Student: The target is a putative transcriptional regulator from Actinomycetes, with this sequence: MAPAGDEQPSDHRVVCHLDQLLAERQMTLTELARRVGVTVVNLSVLKNDRARAVRFSTLTAICDVLECQPGDVFSVRPTDSPGPPDPSRDAAG

The starting nanobody, numbered sequentially like the target, is: DVQLVESGGGLVQPGGSLRLSCAASESVSKYSPSAWYRQGPGEQRELVAVITSKGRTNYADSVKGRFTISRDNAKNMVYLLMSNLRPEDTAVYYCNRRPGGPWGQGTQVTVSS

Modelled complex:
Amino acid sequence: MAPAGDEQPSDHRVVCHLDQLLAERQMTLTELARRVGVTVVNLSVLKNDRARAVRFSTLTAICDVLECQPGDVFSVRPTDSPGPPDPSRDAAG
Amino acid sequence: DVQLVESGGGLVQPGGSLRLSCAASESVSKYSPSAWYRQGPGEQRELVAVITSKGRTNYADSVKGRFTISRDNAKNMVYLLMSNLRPEDTAVYYCNRRPGGPWGQGTQVTVSS
């Protein structure tokens, strides 16, 4: 039996906070999967920071069930040193 | 960086009440959940209460019926009203304004006769 793809190393710094969100609501990953309409395996890959992508429709459903926002589900881990602020295109003003 | 400041703790007798407040240095999404946690001496940090973006609340069994979490979106504040306090409620109380977000220094609550 081949290993599942959810064990493949990740090349991003996105951190998933489903563990905290679920614990605060006393909800299992299985129950979230049922309410969102995806497999437990798909959510497990996401929860363990191994997903390369998430569909916006799935993200919306997660946020609806957990009553939160996308920025509560994910954050970006800082690099080893503080990154510069994004100065962006603000000079247009 | 967002900084959180918990306040309202203190020394109180058993049966007393306190209201804790959590202020943020910058706007935090009013649509994010907020929570209170506490850590007693030699213990791990534990969930006390959460309020979701739609206002649904959940409480640790040890505080149900005695504590109330609330939010004032206009003031960007989250509160914990603690009633009928017991010695086992003694802890440093921390707020969390979003998962993975920063923690403040906490506010000490001491319940002692």
């Amino acid at each position: 039996m081949a290993p599942a793809g959810d064990e493949q190393p990740s090349d991003h710094r996105v951190v998933c906070h489903l563990d905290q969100l679920l614990a605060e609501r006393q909800m299992t990953l299985t129950e979230l999967a049922r309410r969102v309409g995806v497999t437990v395996v798909n959510l497990s890959v996401l929860k363990n920071d191994r997903a390369r992508a998430v569909r916006f429709s799935t993200l919306t459903a997660i946020c609806d069930v957990l009553e939160c926002q996308p920025g509560d589900v994910f954050s970006v881990r800082p690099t080893d040193s503080p990154g510069p602020p994004d100065p962006s295109r603000d000079a247009a003003g | 960086d967002v900084q959180l400041v918990e306040s309202g703790g203190g020394l109180v007798q058993p049966g007393g009440s306190l209201r804790l407040s959590c202020a943020a240095s910058e706007s935090v999404s009013k649509y994010s959940p907020s929570a209170w946690y506490r850590q007693g001496p030699g213990e791990q940090r534990e969930l006390v209460a959460v309020i979701t973006s739609k206002g649904r609340t959940n409480y640790a069994d040890s505080v149900k019926g005695r504590f109330t979490i609330s939010r004032d979106n206009a003031k960007n504040m989250v509160y914990l009203l603690m009633s009928n306090l017991r010695p086992e409620d003694t802890a440093v109380y921390y707020c969390n304004r979003r998962p993975g977000g920063p923690w403040g220094q906490g506010t000490q609550v001491t319940v002692s006769s």

Tutor: Every structure and effect here comes from computation, not from experiment.

Student: The binder's S32, in CDR1, hydrogen-bonds to the target's D72. Would S32R be expected to raise or lower binding?

Tutor: Raise it, most likely. R32 lies against D72, forms a salt bridge with it and hydrogen-bonds to the backbone of the target's G71. A long, positive side chain plausibly suits this acidic spot. This variant becomes the parent, the design that further substitutions build on.

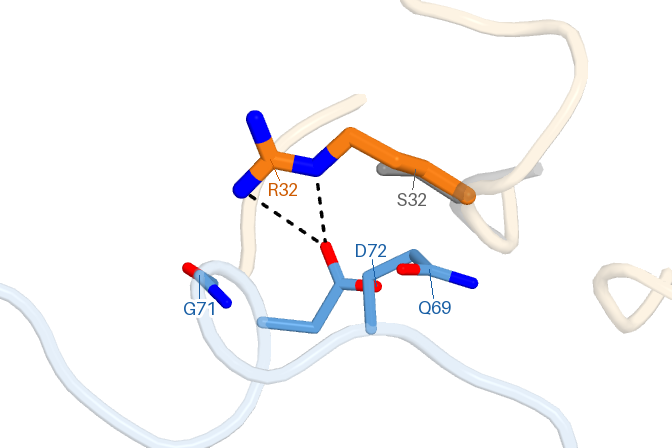
S32R by target Q69, G71 and D72, with the old side chain gray, the new one orange and target residues blue. Only one of the repeated predictions is pictured each time, with dashes for its possible hydrogen bonds; the text follows the consensus of the predictions, so the two can differ.

Student: In the binder's CDR2, N58 hydrogen-bonds to the backbone of the target's E24 and touches Q26. Is N58T tolerated without loss of affinity?

Tutor: No, predicted affinity drops. T58 still touches Q26, but the bond to E24 is gone, as is one between the binder's P99 backbone and the target's H17. Threonine seems to give up a contact and offer nothing in return. The parent stays.

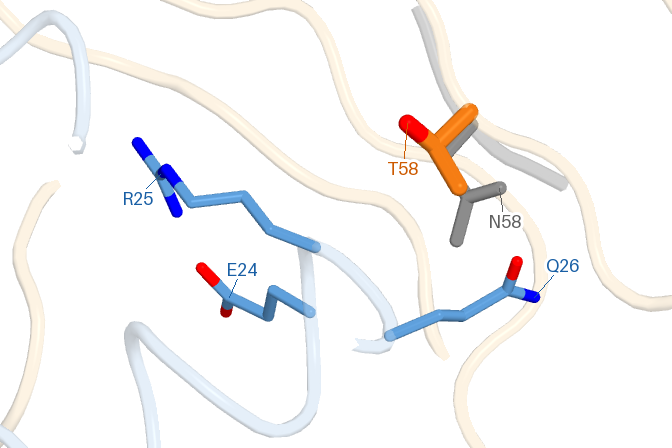
N58T with target E24, R25 and Q26.

Student: In CDR1, K30 has no lasting contact with the target, while P33 rests against its C68 and D72. Would K30S/P33R hurt the binder's grip?

Tutor: No, it is predicted to improve it. S30 also stays out of contact, but R33 forms a salt bridge with the target's E24, and the binder's R32 settles against Q69 and G71. The new charge pair is the likely cause, though this variant alone cannot separate the two substitutions. Both carry into the new parent.

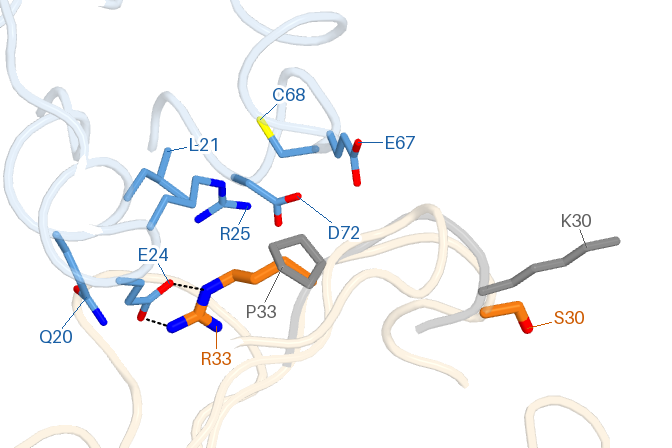
K30S/P33R with target residues including E24, C68 and D72.

Student: The binder's R33 now pairs with the target's E24, and N96, in CDR3, hydrogen-bonds to the target's Q20. Is binding better after R33P/N96Y, or not?

Tutor: It's predicted to be worse. P33 returns to C68 and D72, giving up the salt bridge. Y96 leans on Q20 without a hydrogen bond, and the binder's G100 backbone loses its bond to Q20 too. Either substitution could be responsible, and neither is kept.

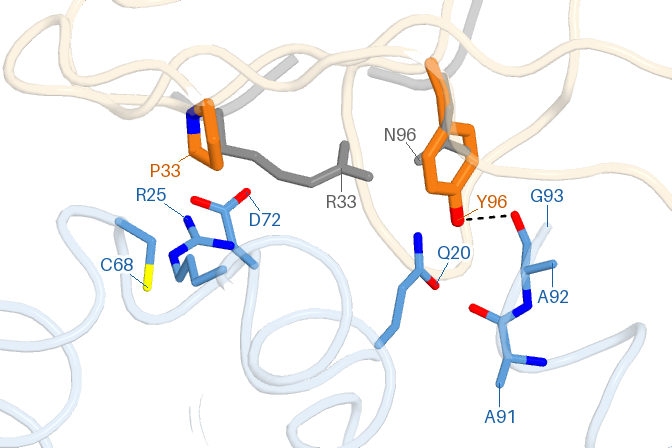
R33P/N96Y with target residues including Q20, R25, C68 and D72.

Student: The binder's R32 touches the target's Q69, bonds to the G71 backbone and pairs with D72. Does the R32S variant hold on more tightly?

Tutor: Seemingly not; its modelled grip stays similar. S32 only grazes Q69 and D72, but the binder's Y31 picks up Q69, and the R33 backbone bonds to D72. Those contacts may compensate, so R32 seems to matter less with R33 present. The parent keeps R32.

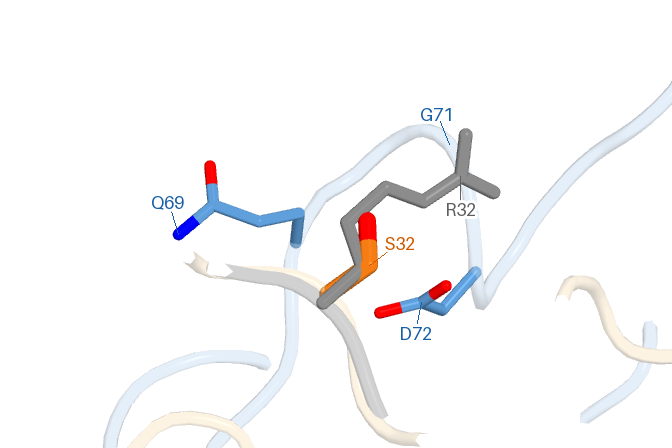
R32S with target Q69, G71 and D72.

Student: Does N96L, at the binder residue that hydrogen-bonds to the target's Q20, disrupt association?

Tutor: Yes, the prediction is weaker association. L96 hardly reaches Q20, and the binder's P99 backbone loses its bond to the target's H17. Leucine has no polar group to offer glutamine, so the small amide probably helps anchor CDR3. N96 stays.

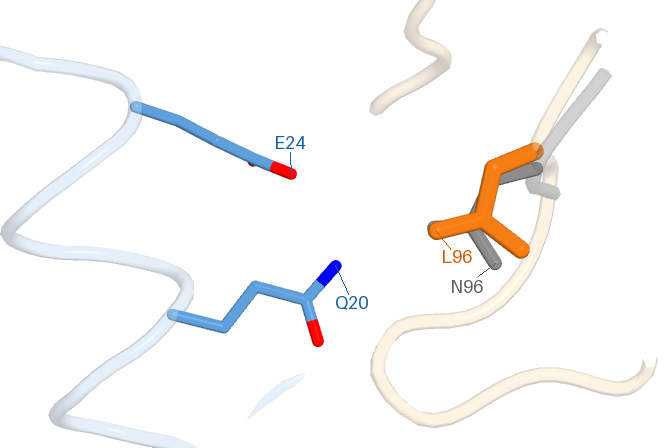
N96L with target Q20 and E24.

Student: The binder's S53, in CDR2, bonds backbone to backbone with the target's E67, and also hydrogen-bonds to the main chain of E67 and C68. Would S53Y be expected to raise or lower binding?

Tutor: Lower it, most likely. Y53 lies against both residues but makes none of those bonds, and the binder's R32 slips off Q69 and G71. The ring is probably too bulky to let the two loops sit close together. Serine is retained.

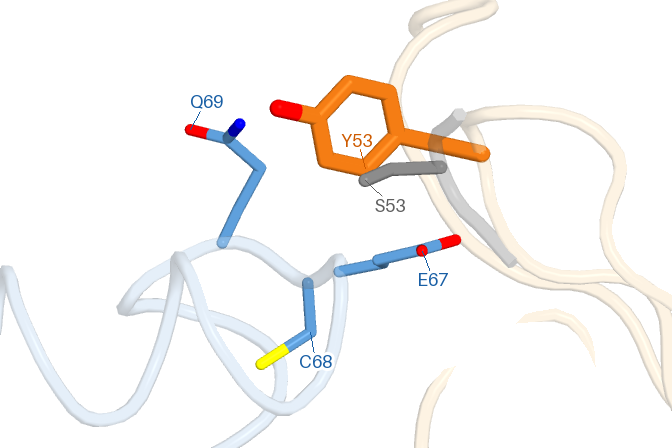
S53Y with target E67, C68 and Q69.

Student: The binder's R32 contacts the target's Q69, G71 and D72, while T52, in CDR2, rests on the target's E67 and hydrogen-bonds to it. Is R32F/T52I tolerated?

Tutor: No, predicted affinity falls sharply. F32 touches C68 and Q69 with no salt bridge, and I52 meets the target's R25 instead of E67. The binder's S53 loses backbone bonds to E67 and C68, and its R56 no longer lies against E67. Two polar anchors go at once, so the blame can't be divided yet. The parent stands.

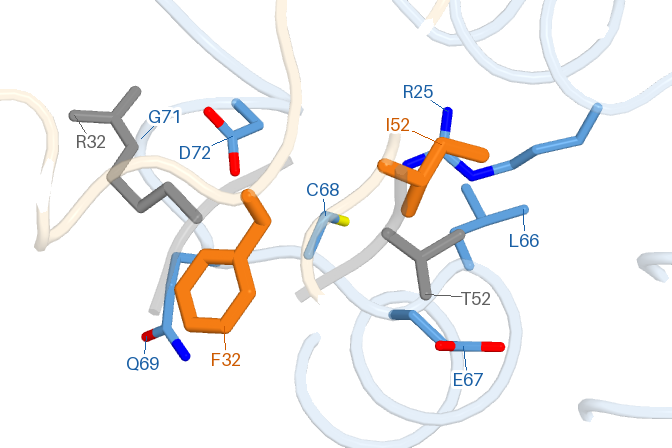
R32F/T52I with target residues including R25, E67, Q69 and D72.

Student: Would T52N, at that same binder contact with the target's E67, hurt the grip?

Tutor: Yes, it would weaken predicted binding greatly. N52 still hydrogen-bonds to E67 but no longer fits snugly against it, and the binder's S53 and R56 lose the same contacts as in the previous variant. A hydrogen bond alone is apparently not enough; threonine's compact shape may position the whole loop. T52 stays.

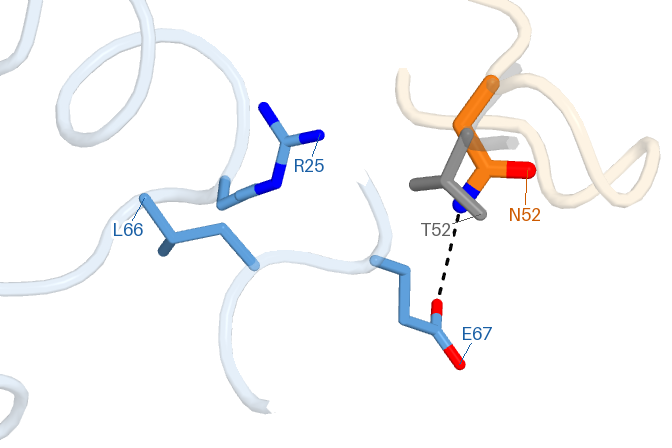
T52N with target R25, L66 and E67.

Student: Is binding better after R33P alone, at the binder's salt bridge to the target's E24?

Tutor: No, it's computed to be worse. P33 rests on C68 and D72, and the binder's Y31 regains Q69, but that apparently doesn't replace the charge pair. Since S30 is still present, this points to R33 as the useful half of K30S/P33R. It remains in the parent.

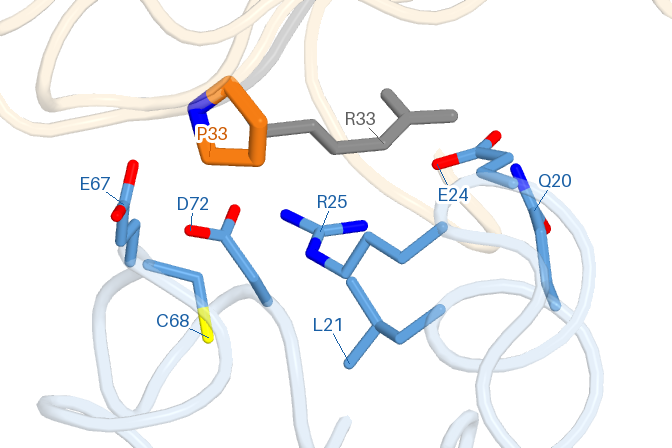
R33P with target residues including E24, C68 and D72.

Student: In CDR2, the binder's R56 lies along the target's E67 and forms a salt bridge with it. Does the R56S variant hold on more tightly?

Tutor: Seemingly not; the predicted grip is about the same. S56 hydrogen-bonds to E67, which may be an adequate replacement, so a positive charge looks optional here. The parent keeps R56.

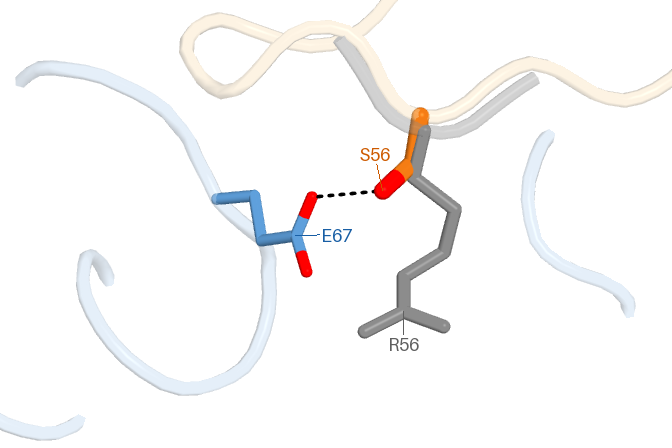
R56S with target E67.

Student: Does T52I by itself, where the binder touches and bonds to the target's E67, disrupt association?

Tutor: Yes, severely, in the prediction. I52 again turns to the target's R25. The binder's S53 loses its backbone pairing with E67, and its R32 lets go of G71. Isoleucine is larger and has no hydroxyl, so it probably unseats the loop. It can produce a large loss without R32F, and it is dropped.

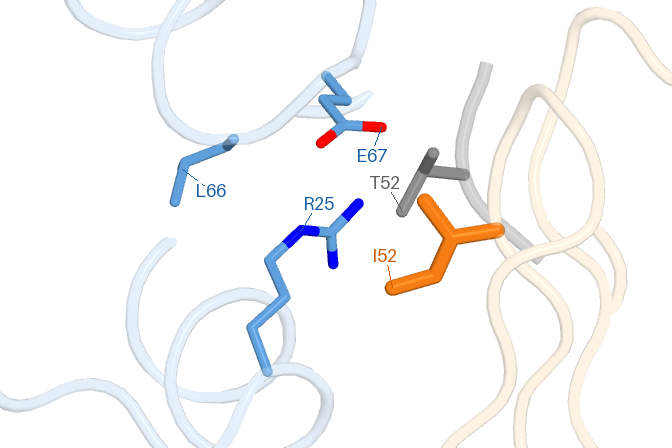
T52I with target R25, L66 and E67.

Student: The binder's K54, in CDR2, touches the target's E67, and N96 bonds to the target's Q20. Would K54H/N96H be expected to raise or lower binding?

Tutor: Lower it, most likely. H54 still touches E67, but H96 makes only glancing contact with Q20, and the binder's G100 loses its backbone bond there. That resembles the other replacements of N96, so I suspect that position, though K54H may contribute. Neither is adopted.

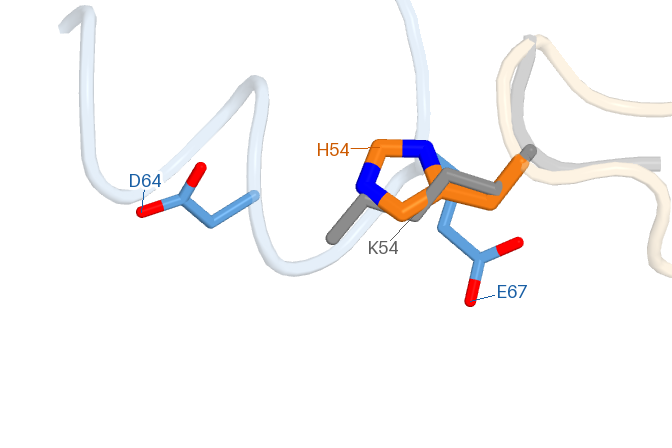
K54H with target D64 and E67.

Student: The binder's Y59, in CDR2, makes no consistent contact with the target. Is Y59T tolerated?

Tutor: Yes, with predicted affinity essentially unchanged. T59 doesn't engage the target either. The binder's S53 gains contact with the target's C68 while R56 eases off E67, with no evident net effect. That fits a position outside the interface, and the parent is unchanged.

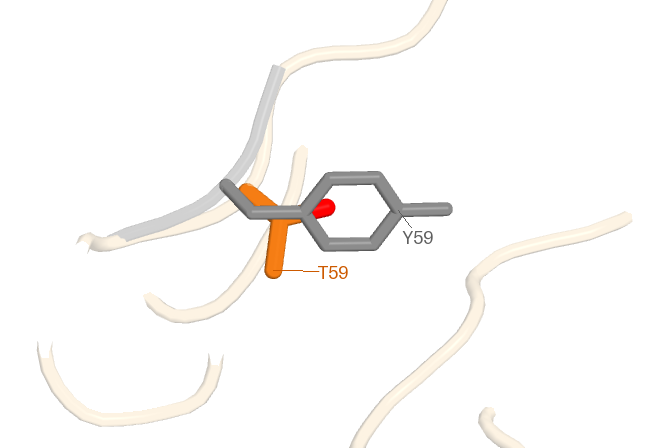
Y59T, with no target residue near enough to draw.

Student: The parent's N58 hydrogen-bonds to the backbone of the target's E24. Would N58L hurt the grip?

Tutor: No, modelled binding improves. L58 gives up that bond and lies against the target's R25. The binder's R33 also gains a backbone bond to D72, and S53 touches C68. Leucine probably reaches the hydrocarbon stem of R25, a compensation that the shorter threonine did not provide. This variant is the new parent.

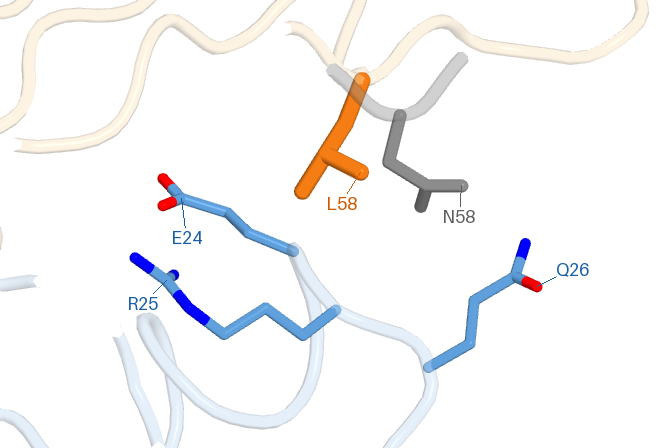
N58L with target E24, R25 and Q26.

Student: In this parent, T52 still rests on and bonds to the target's E67. Is binding better after T52V?

Tutor: No, it's predicted to be worse. V52 keeps touching E67 but cannot hydrogen-bond, and the binder's K54 loses contact there. Valine has nearly threonine's shape, which may explain why it costs less than isoleucine or asparagine did in the earlier parent. Both shape and hydroxyl seem to count, so T52 stays.

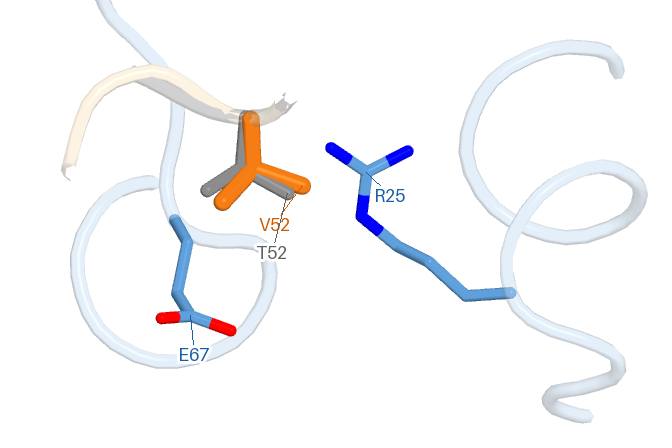
T52V with target R25 and E67.

Student: The binder's R32 still engages the target's Q69, G71 and D72. With L58 in place, does the R32S variant hold on more tightly?

Tutor: Seemingly not; again the computed grip is similar. S32 just brushes Q69 and D72, and no new contacts appear. The contacts don't explain why so little is lost, though the parent's R33 backbone already bonds to D72. R32 is retained.

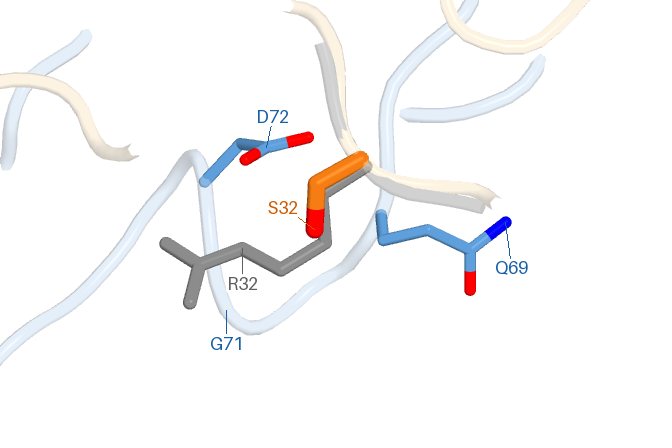
R32S with target Q69, G71 and D72.

Student: The binder's R56 lies against the target's E67 in a salt bridge. Does R56P disrupt association?

Tutor: Yes, it is predicted to weaken it greatly. P56 touches E67 with no polar bond, and the binder's R32 loses the target's Q69. Serine was tolerated here, so lost charge alone is an unlikely explanation. Proline cannot donate a hydrogen bond, and its rigid ring may distort CDR2. The parent stays.

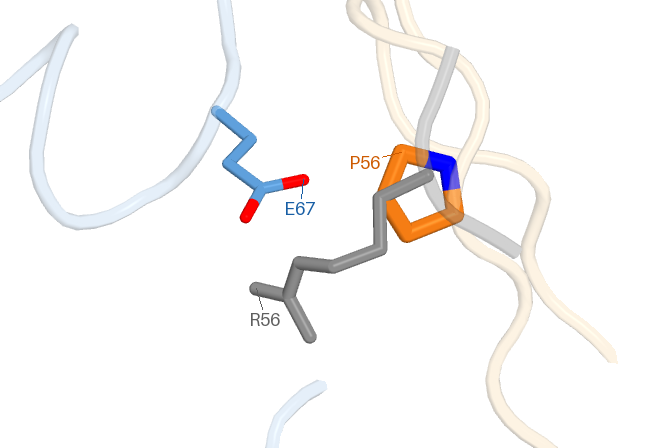
R56P with target E67.

Student: Which design is best overall?

Tutor: The one carrying K30S/S32R/P33R/N58L. It is predicted to bind far better than the starting nanobody, with moderate confidence in the modelled interface. Its sequence is: DVQLVESGGGLVQPGGSLRLSCAASESVSSYRRSAWYRQGPGEQRELVAVITSKGRTLYADSVKGRFTISRDNAKNMVYLLMSNLRPEDTAVYYCNRRPGGPWGQGTQVTVSS

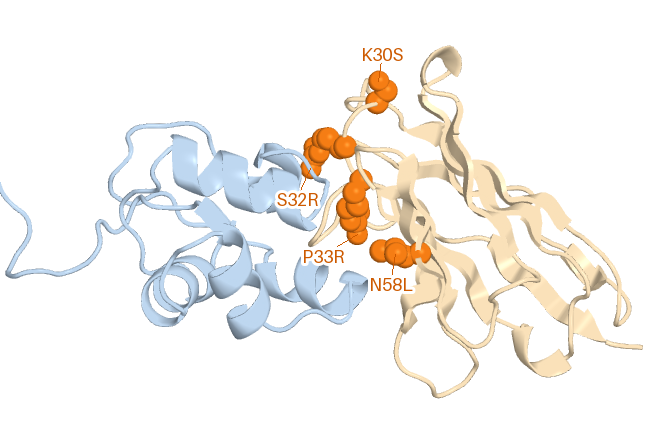
The whole final complex, with the target pale blue, the binder pale orange and the side chains that differ from the start as orange spheres.

Student: What does this target want from a binder?

Tutor: The predictions favor a close, polar fit to the target's loop at E67 and C68. That means threonine at binder position 52, for its shape and hydroxyl, and a small serine at 53, for backbone bonding. At 56, either arginine or serine can bond to E67.

On the target's helices, they favor arginine at binder position 33 to pair with E24, which the framework's Y37, L47 and V50 also contact. Leucine at 58 suits the target's R25. Asparagine at 96 bonds to the target's Q20 and seems to support the backbone bonds from the binder's P99 and G100 to H17 and Q20. Arginine at 32, facing the target's D72, helps at first but looks dispensable in the later parents, while binder positions 30 and 59 make no steady contact.

The predictions argue against isoleucine, asparagine or valine at 52, a bulky ring at 53, proline at 33 or 56, threonine at 58, and replacements at 96 that give up the hydrogen bond.